User: The target is a family 1 glycosyl transferase from Pseudomonadota.

Target sequence: MTAVTIRVASLNEVRRNTIAAMQGDKSTRGEFVTFLSFGDLHSTLTPKRMDILNAMTGEGELTFREVASRVGRDVKAVHTDITALIKCGIVERGDSGVIFPYDGMHFDFLLGHGHAA

Starting minibinder: SEPKEMKEAVKNLPKNLKKQLKKIVEASKKGVSAEELAKRMKKFEKKLGYNLSMDMGSKSAREGLKALLDSIAQAFDN

Here is the predicted structure of the unmutated complex.
Amino acid sequence: MTAVTIRVASLNEVRRNTIAAMQGDKSTRGEFVTFLSFGDLHSTLTPKRMDILNAMTGEGELTFREVASRVGRDVKAVHTDITALIKCGIVERGDSGVIFPYDGMHFDFLLGHGHAA
Amino acid sequence: SEPKEMKEAVKNLPKNLKKQLKKIVEASKKGVSAEELAKRMKKFEKKLGYNLSMDMGSKSAREGLKALLDSIAQAFDN
Repeated sequence: MTAVTIRVASLNEVRRNTIAAMQGDKSTRGEFVTFLSFGDLHSTLTPKRMDILNAMTGEGELTFREVASRVGRDVKAVHTDITALIKCGIVERGDSGVIFPYDGMHFDFLLGHGHAA
Repeated sequence: SEPKEMKEAVKNLPKNLKKQLKKIVEASKKGVSAEELAKRMKKFEKKLGYNLSMDMGSKSAREGLKALLDSIAQAFDN
């Protein structure tokens, strides 16, 4: 039902957002996966891993074999990719399989200093 | 300043949330893994009606979480 927002934020921004949330600032509300750099995001969310997330969207819990079938890839390779996605907190392990528990992904980050062009 | 703003934010938390946050900070000082600390922070944030961040598997994300929790720990010291 809820989409996740993939973002890049500095440690200072994370700290400020945490303070704002504790103060009840509604503008900080949402479901996020936060990377501290674009490099971290880029190295973690490869095209093949995004294909996995897309295939898992809205499907509930799936086994590694079911995910591999849906993306047309080798089960061992998919297992490696899903393990990395679990480690960064995007995918969750359930009782019977793995789940991407969101309706989709938004990518929302600012590069540079935010200057208007 | 951010240390002063963090201290005020923590001070104004409801008592149960303040206690929960202090336990997370104490667990961080005891060397609990970044993955486990992030799970506990996610549960804390959801009680605010809000989910600010999730775990990242990178070294920089783990170091960033530790730095955030250190900043919060200073708010409890005074």

Expert: Every structure and outcome here is a computed prediction, with no lab measurement behind it.

User: What is the expected effect on binding of the binder swap A9→R?

Expert: Binding is likely much impaired, so the starting design remains the current lead. A9, in the binder's first helix, rests against the target's M22. With arginine, the binder cannot be placed reliably. A long, charged side chain presumably fits poorly where a methyl group meets a nonpolar surface.

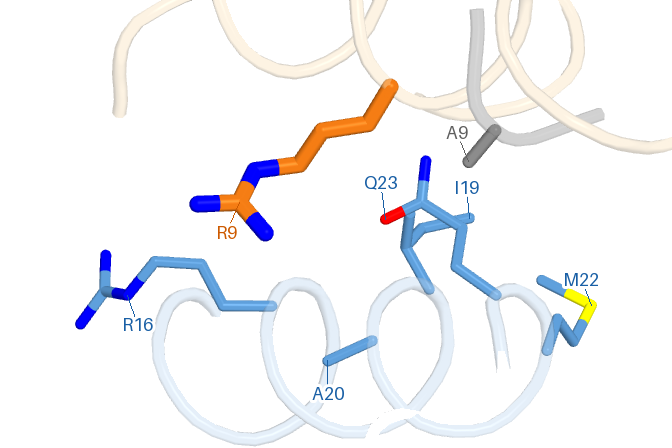
A9→R, with the old side chain in gray, the new one in orange, and target residues including I19, M22 and Q23 in blue. The close-ups each come from a single predicted structure, whose polar contacts are dashed; the text goes by what most predictions agree on, which may be fewer bonds.

User: Does G49→V make the association less stable?

Expert: Yes, it is predicted to be far less stable, and the swap is dropped. The binder's G49 sits in a loop, grazing target R29, and the valine variant has no dependable binding arrangement. The loop may need a backbone shape that glycine adopts easily and branched valine resists.

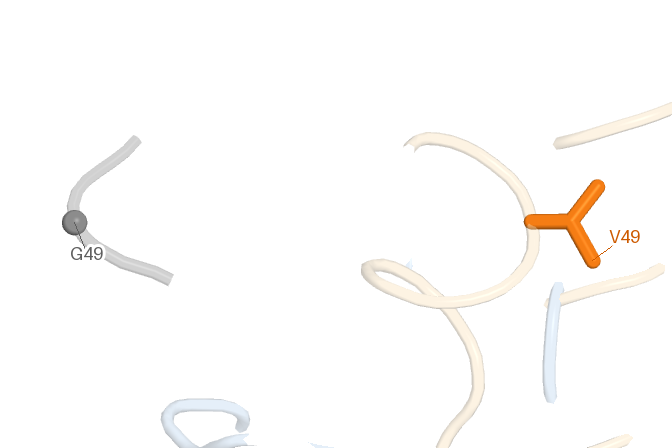
G49→V, with the variant laid onto the earlier design's pose and no target residue near enough to draw.

User: Is binding lower or higher after L48→F with G64→A?

Expert: Predicted binding is higher, and both swaps enter the current lead. In the binder's third helix, F48 lies against target A21 and M22, as leucine does. In the fourth, A64 only brushes target L11 and L36, like glycine. Binder S60 loses its hydrogen bond to target D40. The ring may cover the nonpolar patch better, and alanine may steady its helix, but this step cannot separate the two.

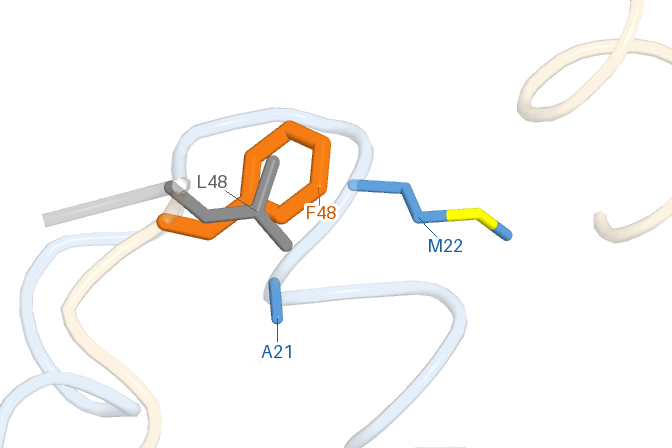
L48→F beside target A21 and M22.

User: Before I order M6→S with D55→E, does the pair hurt binding?

Expert: Yes, binding is expected to suffer badly, so neither is kept. In the current lead, first-helix M6 leans on target I19, and loop residue D55 on target K87 and C88. The variant gives no trustworthy arrangement to compare. Serine may give up useful nonpolar contact, or the longer glutamate may not suit the loop.

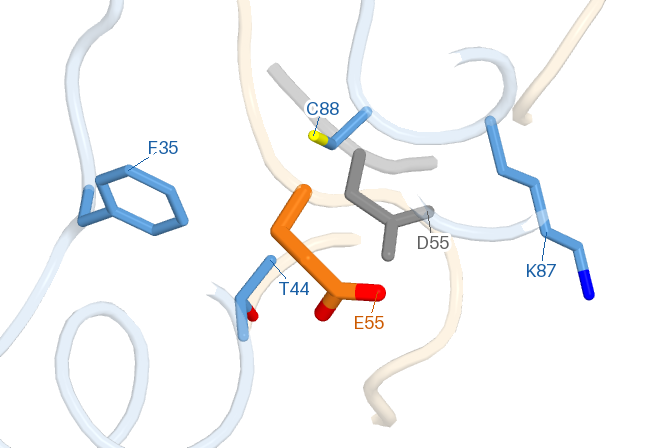
D55→E with target F35, T44, K87 and C88.

User: How should E5→A with F48→I compare with the current lead?

Expert: Binding is likely impaired, and the lead stands. Binder position 5, in the first helix, still meets target I19, and position 48 still meets target A21 and M22. Elsewhere some contacts form, while binder M54 leaves target T34. Isoleucine may fill the patch less well than a ring, though the contacts give no clear explanation.

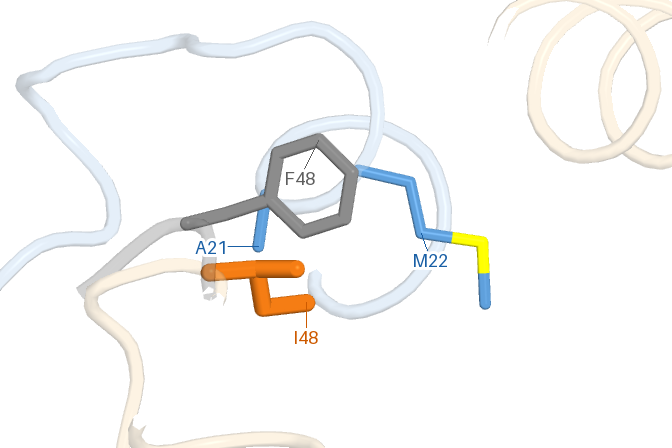
F48→I beside target A21 and M22.

User: Do E2→W and L13→M destabilize the complex?

Expert: Yes, the modelled association is far less stable, and both are discarded. The binder's E2, in the first helix, forms salt bridges with target R15 and R16, whereas tryptophan simply rests on R15. Binder loop position 13 keeps touching target M22. The whole binder shifts, and its G49 loses a backbone hydrogen bond to target G30. The bulky ring could be responsible, but so could the methionine.

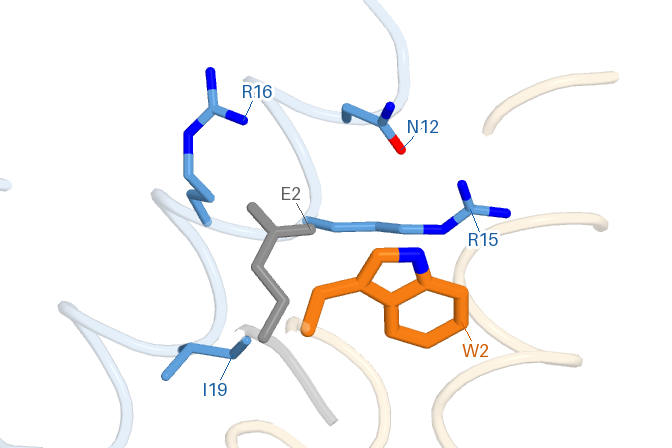
E2→W among target N12, R15, R16 and I19.

User: Which way does binding move with S58→K?

Expert: It is predicted to rise, and K58 joins the current lead. Serine in this binder loop hardly reaches target D40, while lysine lies against it. Nearby, binder S60 regains its hydrogen bond to D40 and settles against target L36. Lysine's reach and positive charge plausibly suit this acidic spot, although no salt bridge is modelled.

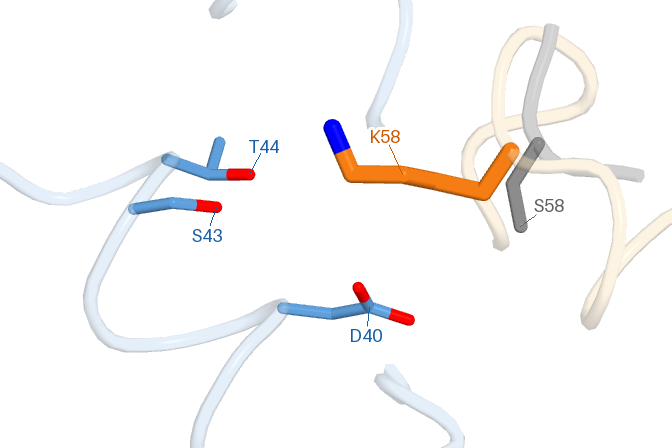
S58→K near target D40, S43 and T44.

User: If I order K58→A, does it cost me binding?

Expert: Yes, predicted binding suffers greatly, so lysine stays. Alanine makes no lasting contact with target D40 or any other target residue. Binder S60 also comes off target L36, and binder D55 off target K87, though new contacts appear farther away. This suggests that the long side chain helps seat the surrounding loop.

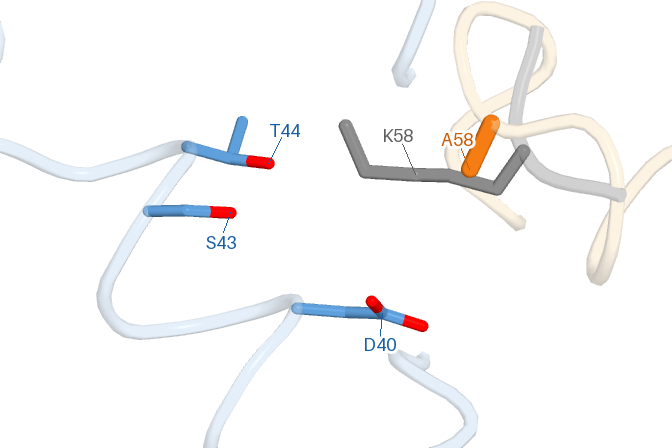
K58→A near target D40, S43 and T44.

User: What is the outlook for E2→L with E45→Y?

Expert: Binding is likely improved, and the current lead takes both. Binder position 2 trades its salt bridges for packing against target N12, R15, R16 and I19. In the binder's third helix, Y45 keeps glutamate's hydrogen bond to target T18 and adds packing there. Binder Y50 also gains a hydrogen bond and packing with target R7. Leucine may suit I19 and the arginines' hydrocarbon stems, but either swap could account for the gain.

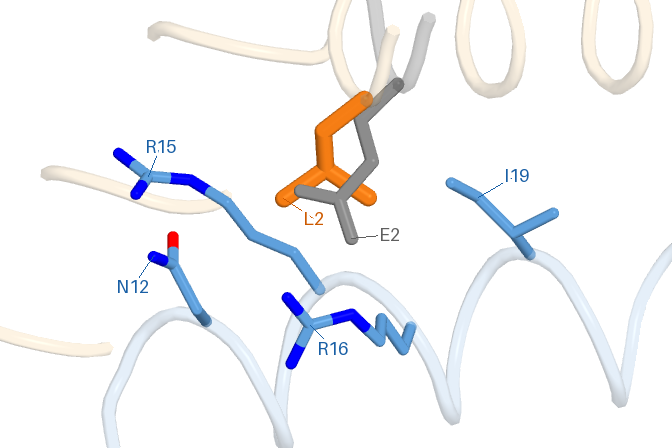
E2→L among target N12, R15, R16 and I19.

User: Is the association less stable with E5→T and M54→L?

Expert: Yes, it is computed to be much less stable, and the lead is unchanged. Binder T5 retains the contact with target I19. In the binder's loop, M54 spans target T34 and L36, but leucine reaches only T34. Binder D55 and S60 also lose their packing against target K87 and L36, respectively. The shorter, branched leucine may loosen this region, though the step does not isolate it.

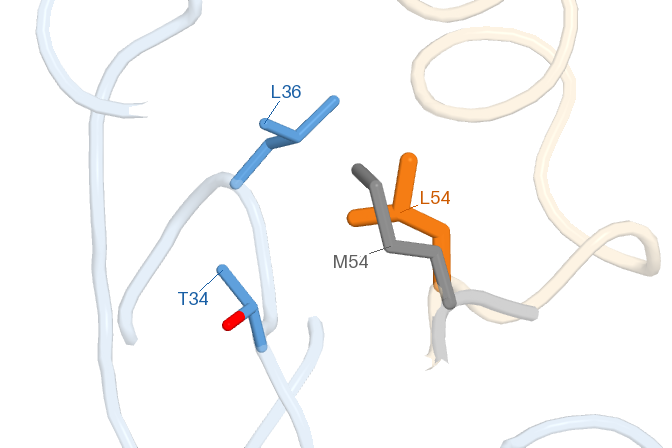
M54→L beside target T34 and L36.

User: Is binding lower or higher when M54→L comes with L52→M?

Expert: Neither, as predicted binding is essentially the same, and the current lead stays. On the binder's strand, L52 skims target R7, F32 and T34, whereas methionine sits against F32. Binder L54 again misses target L36, but binder D55 and M56 gain hydrogen bonds to target T44 and K87, respectively. These additions may offset a cost of L54.

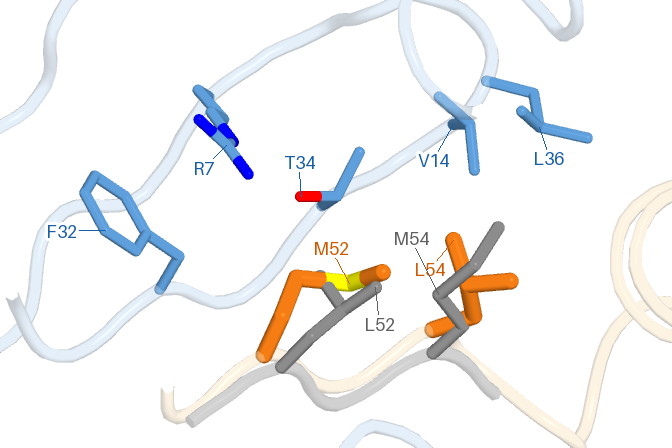
M54→L and L52→M with target R7, V14, F32, T34 and L36.

User: Before D55→M and L68→Q go on the order sheet, do they hurt binding?

Expert: Yes, a large loss is predicted, so both are left out. Binder M55 keeps aspartate's contacts with target K87 and C88. In the binder's fourth helix, L68 nestles against target R15 and T18, and glutamine replaces that packing with a hydrogen bond to T18, while binder Y45 loses its own. Giving up nonpolar packing may be a poor trade, but removing the charge at 55 could matter too.

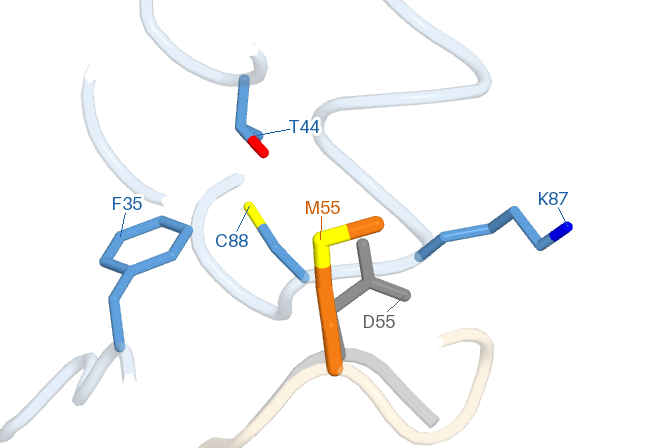
D55→M with target F35, T44, K87 and C88.

User: What outcome is expected from K43→A with M54→L?

Expert: Binding is likely impaired, and neither carries forward. Position 43, in the binder's third helix, has no persistent target contact as either residue. Binder L54 once more holds target T34 and loses L36. That recurring loss casts suspicion on leucine, although an indirect effect of A43 remains possible.

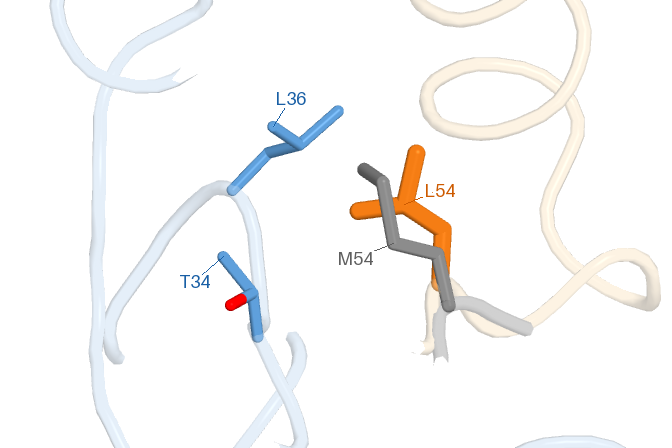
M54→L next to target T34 and L36.

User: Does I24→V make the complex less stable?

Expert: No, predicted stability is about the same, and the current lead keeps I24. Neither side chain in the binder's second helix steadily touches the target, which may be why the trim is tolerated. Binder Y50 loses its packing against target R7 at no evident cost.

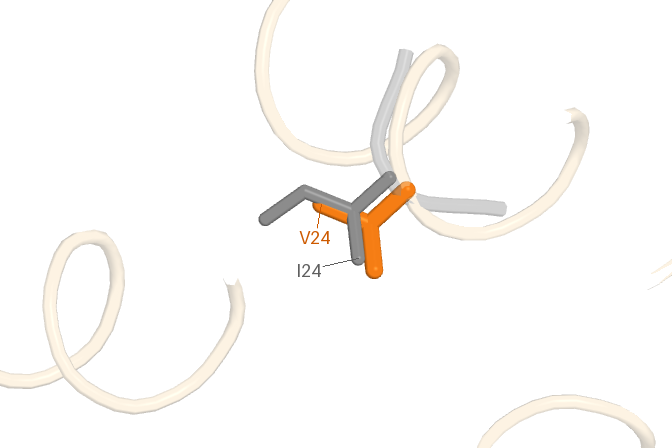
I24→V, with no target residue close enough to show.

User: Does S71→D lower or raise binding?

Expert: Neither, with modelled binding essentially unchanged, so serine stays. In the binder's fourth helix, serine's hydrogen bond to target R15 becomes a salt bridge. Meanwhile, binder A9 and Y50 lose packing against target I19 and R7, respectively. The charge pair may gain little once the cost of shedding water is paid.

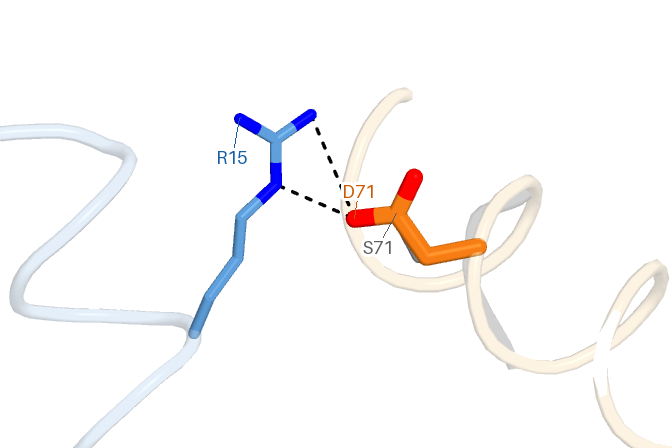
S71→D beside target R15.

User: Would ordering E5→T together with S71→D hurt binding?

Expert: No, the pair is predicted to be essentially neutral, and the lead holds. Binder T5 touches target I19 as glutamate does, and binder D71 again pairs with target R15. Since S71→D alone is also neutral, threonine seems tolerated. That points toward M54→L, or the combination, in the earlier large loss involving E5→T.

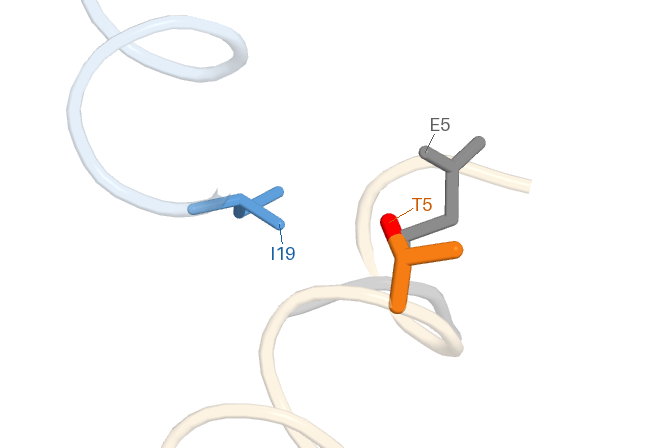
E5→T beside target I19.

User: Which design comes out best overall?

Expert: The current lead, carrying E2→L, E45→Y, L48→F, S58→K and G64→A. It is predicted to bind far better than the starting design, with a confidently modelled interface.

Its sequence: SLPKEMKEAVKNLPKNLKKQLKKIVEASKKGVSAEELAKRMKKFYKKFGYNLSMDMGKKSAREALKALLDSIAQAFDN

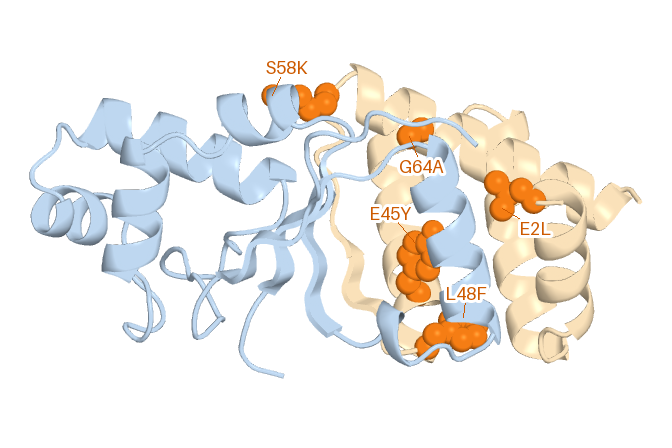
The whole final complex, with the target pale blue, the binder pale orange, and side chains that differ from the start as orange spheres.

User: What does this target want from a binder?

Expert: The predictions favor largely nonpolar cover for the target helix running from L11 to M22. On the binder, that means leucine at 2 and 68, methionine at 6, a small residue at 9, and aromatic rings at 45 and 48, with Y45 also hydrogen bonding to target T18. Apart from position 9, these preferences rest on paired swaps.

Binder G49, N51 and S53 make backbone hydrogen bonds along the target strand from G30 to T34, with the ring of binder Y50 packed alongside. Beyond that, the predictions favor a long, positive lysine at 58 against target D40, and probably a flexible methionine at 54 reaching target L36, which binder S60 and A64 also touch.

They argue against arginine at 9, valine at 49 and alanine at 58, and more tentatively against tryptophan at 2 or polar residues at 6 and 68. Threonine at 5, valine at 24 and aspartate at 71 appear tolerated but bring no predicted gain.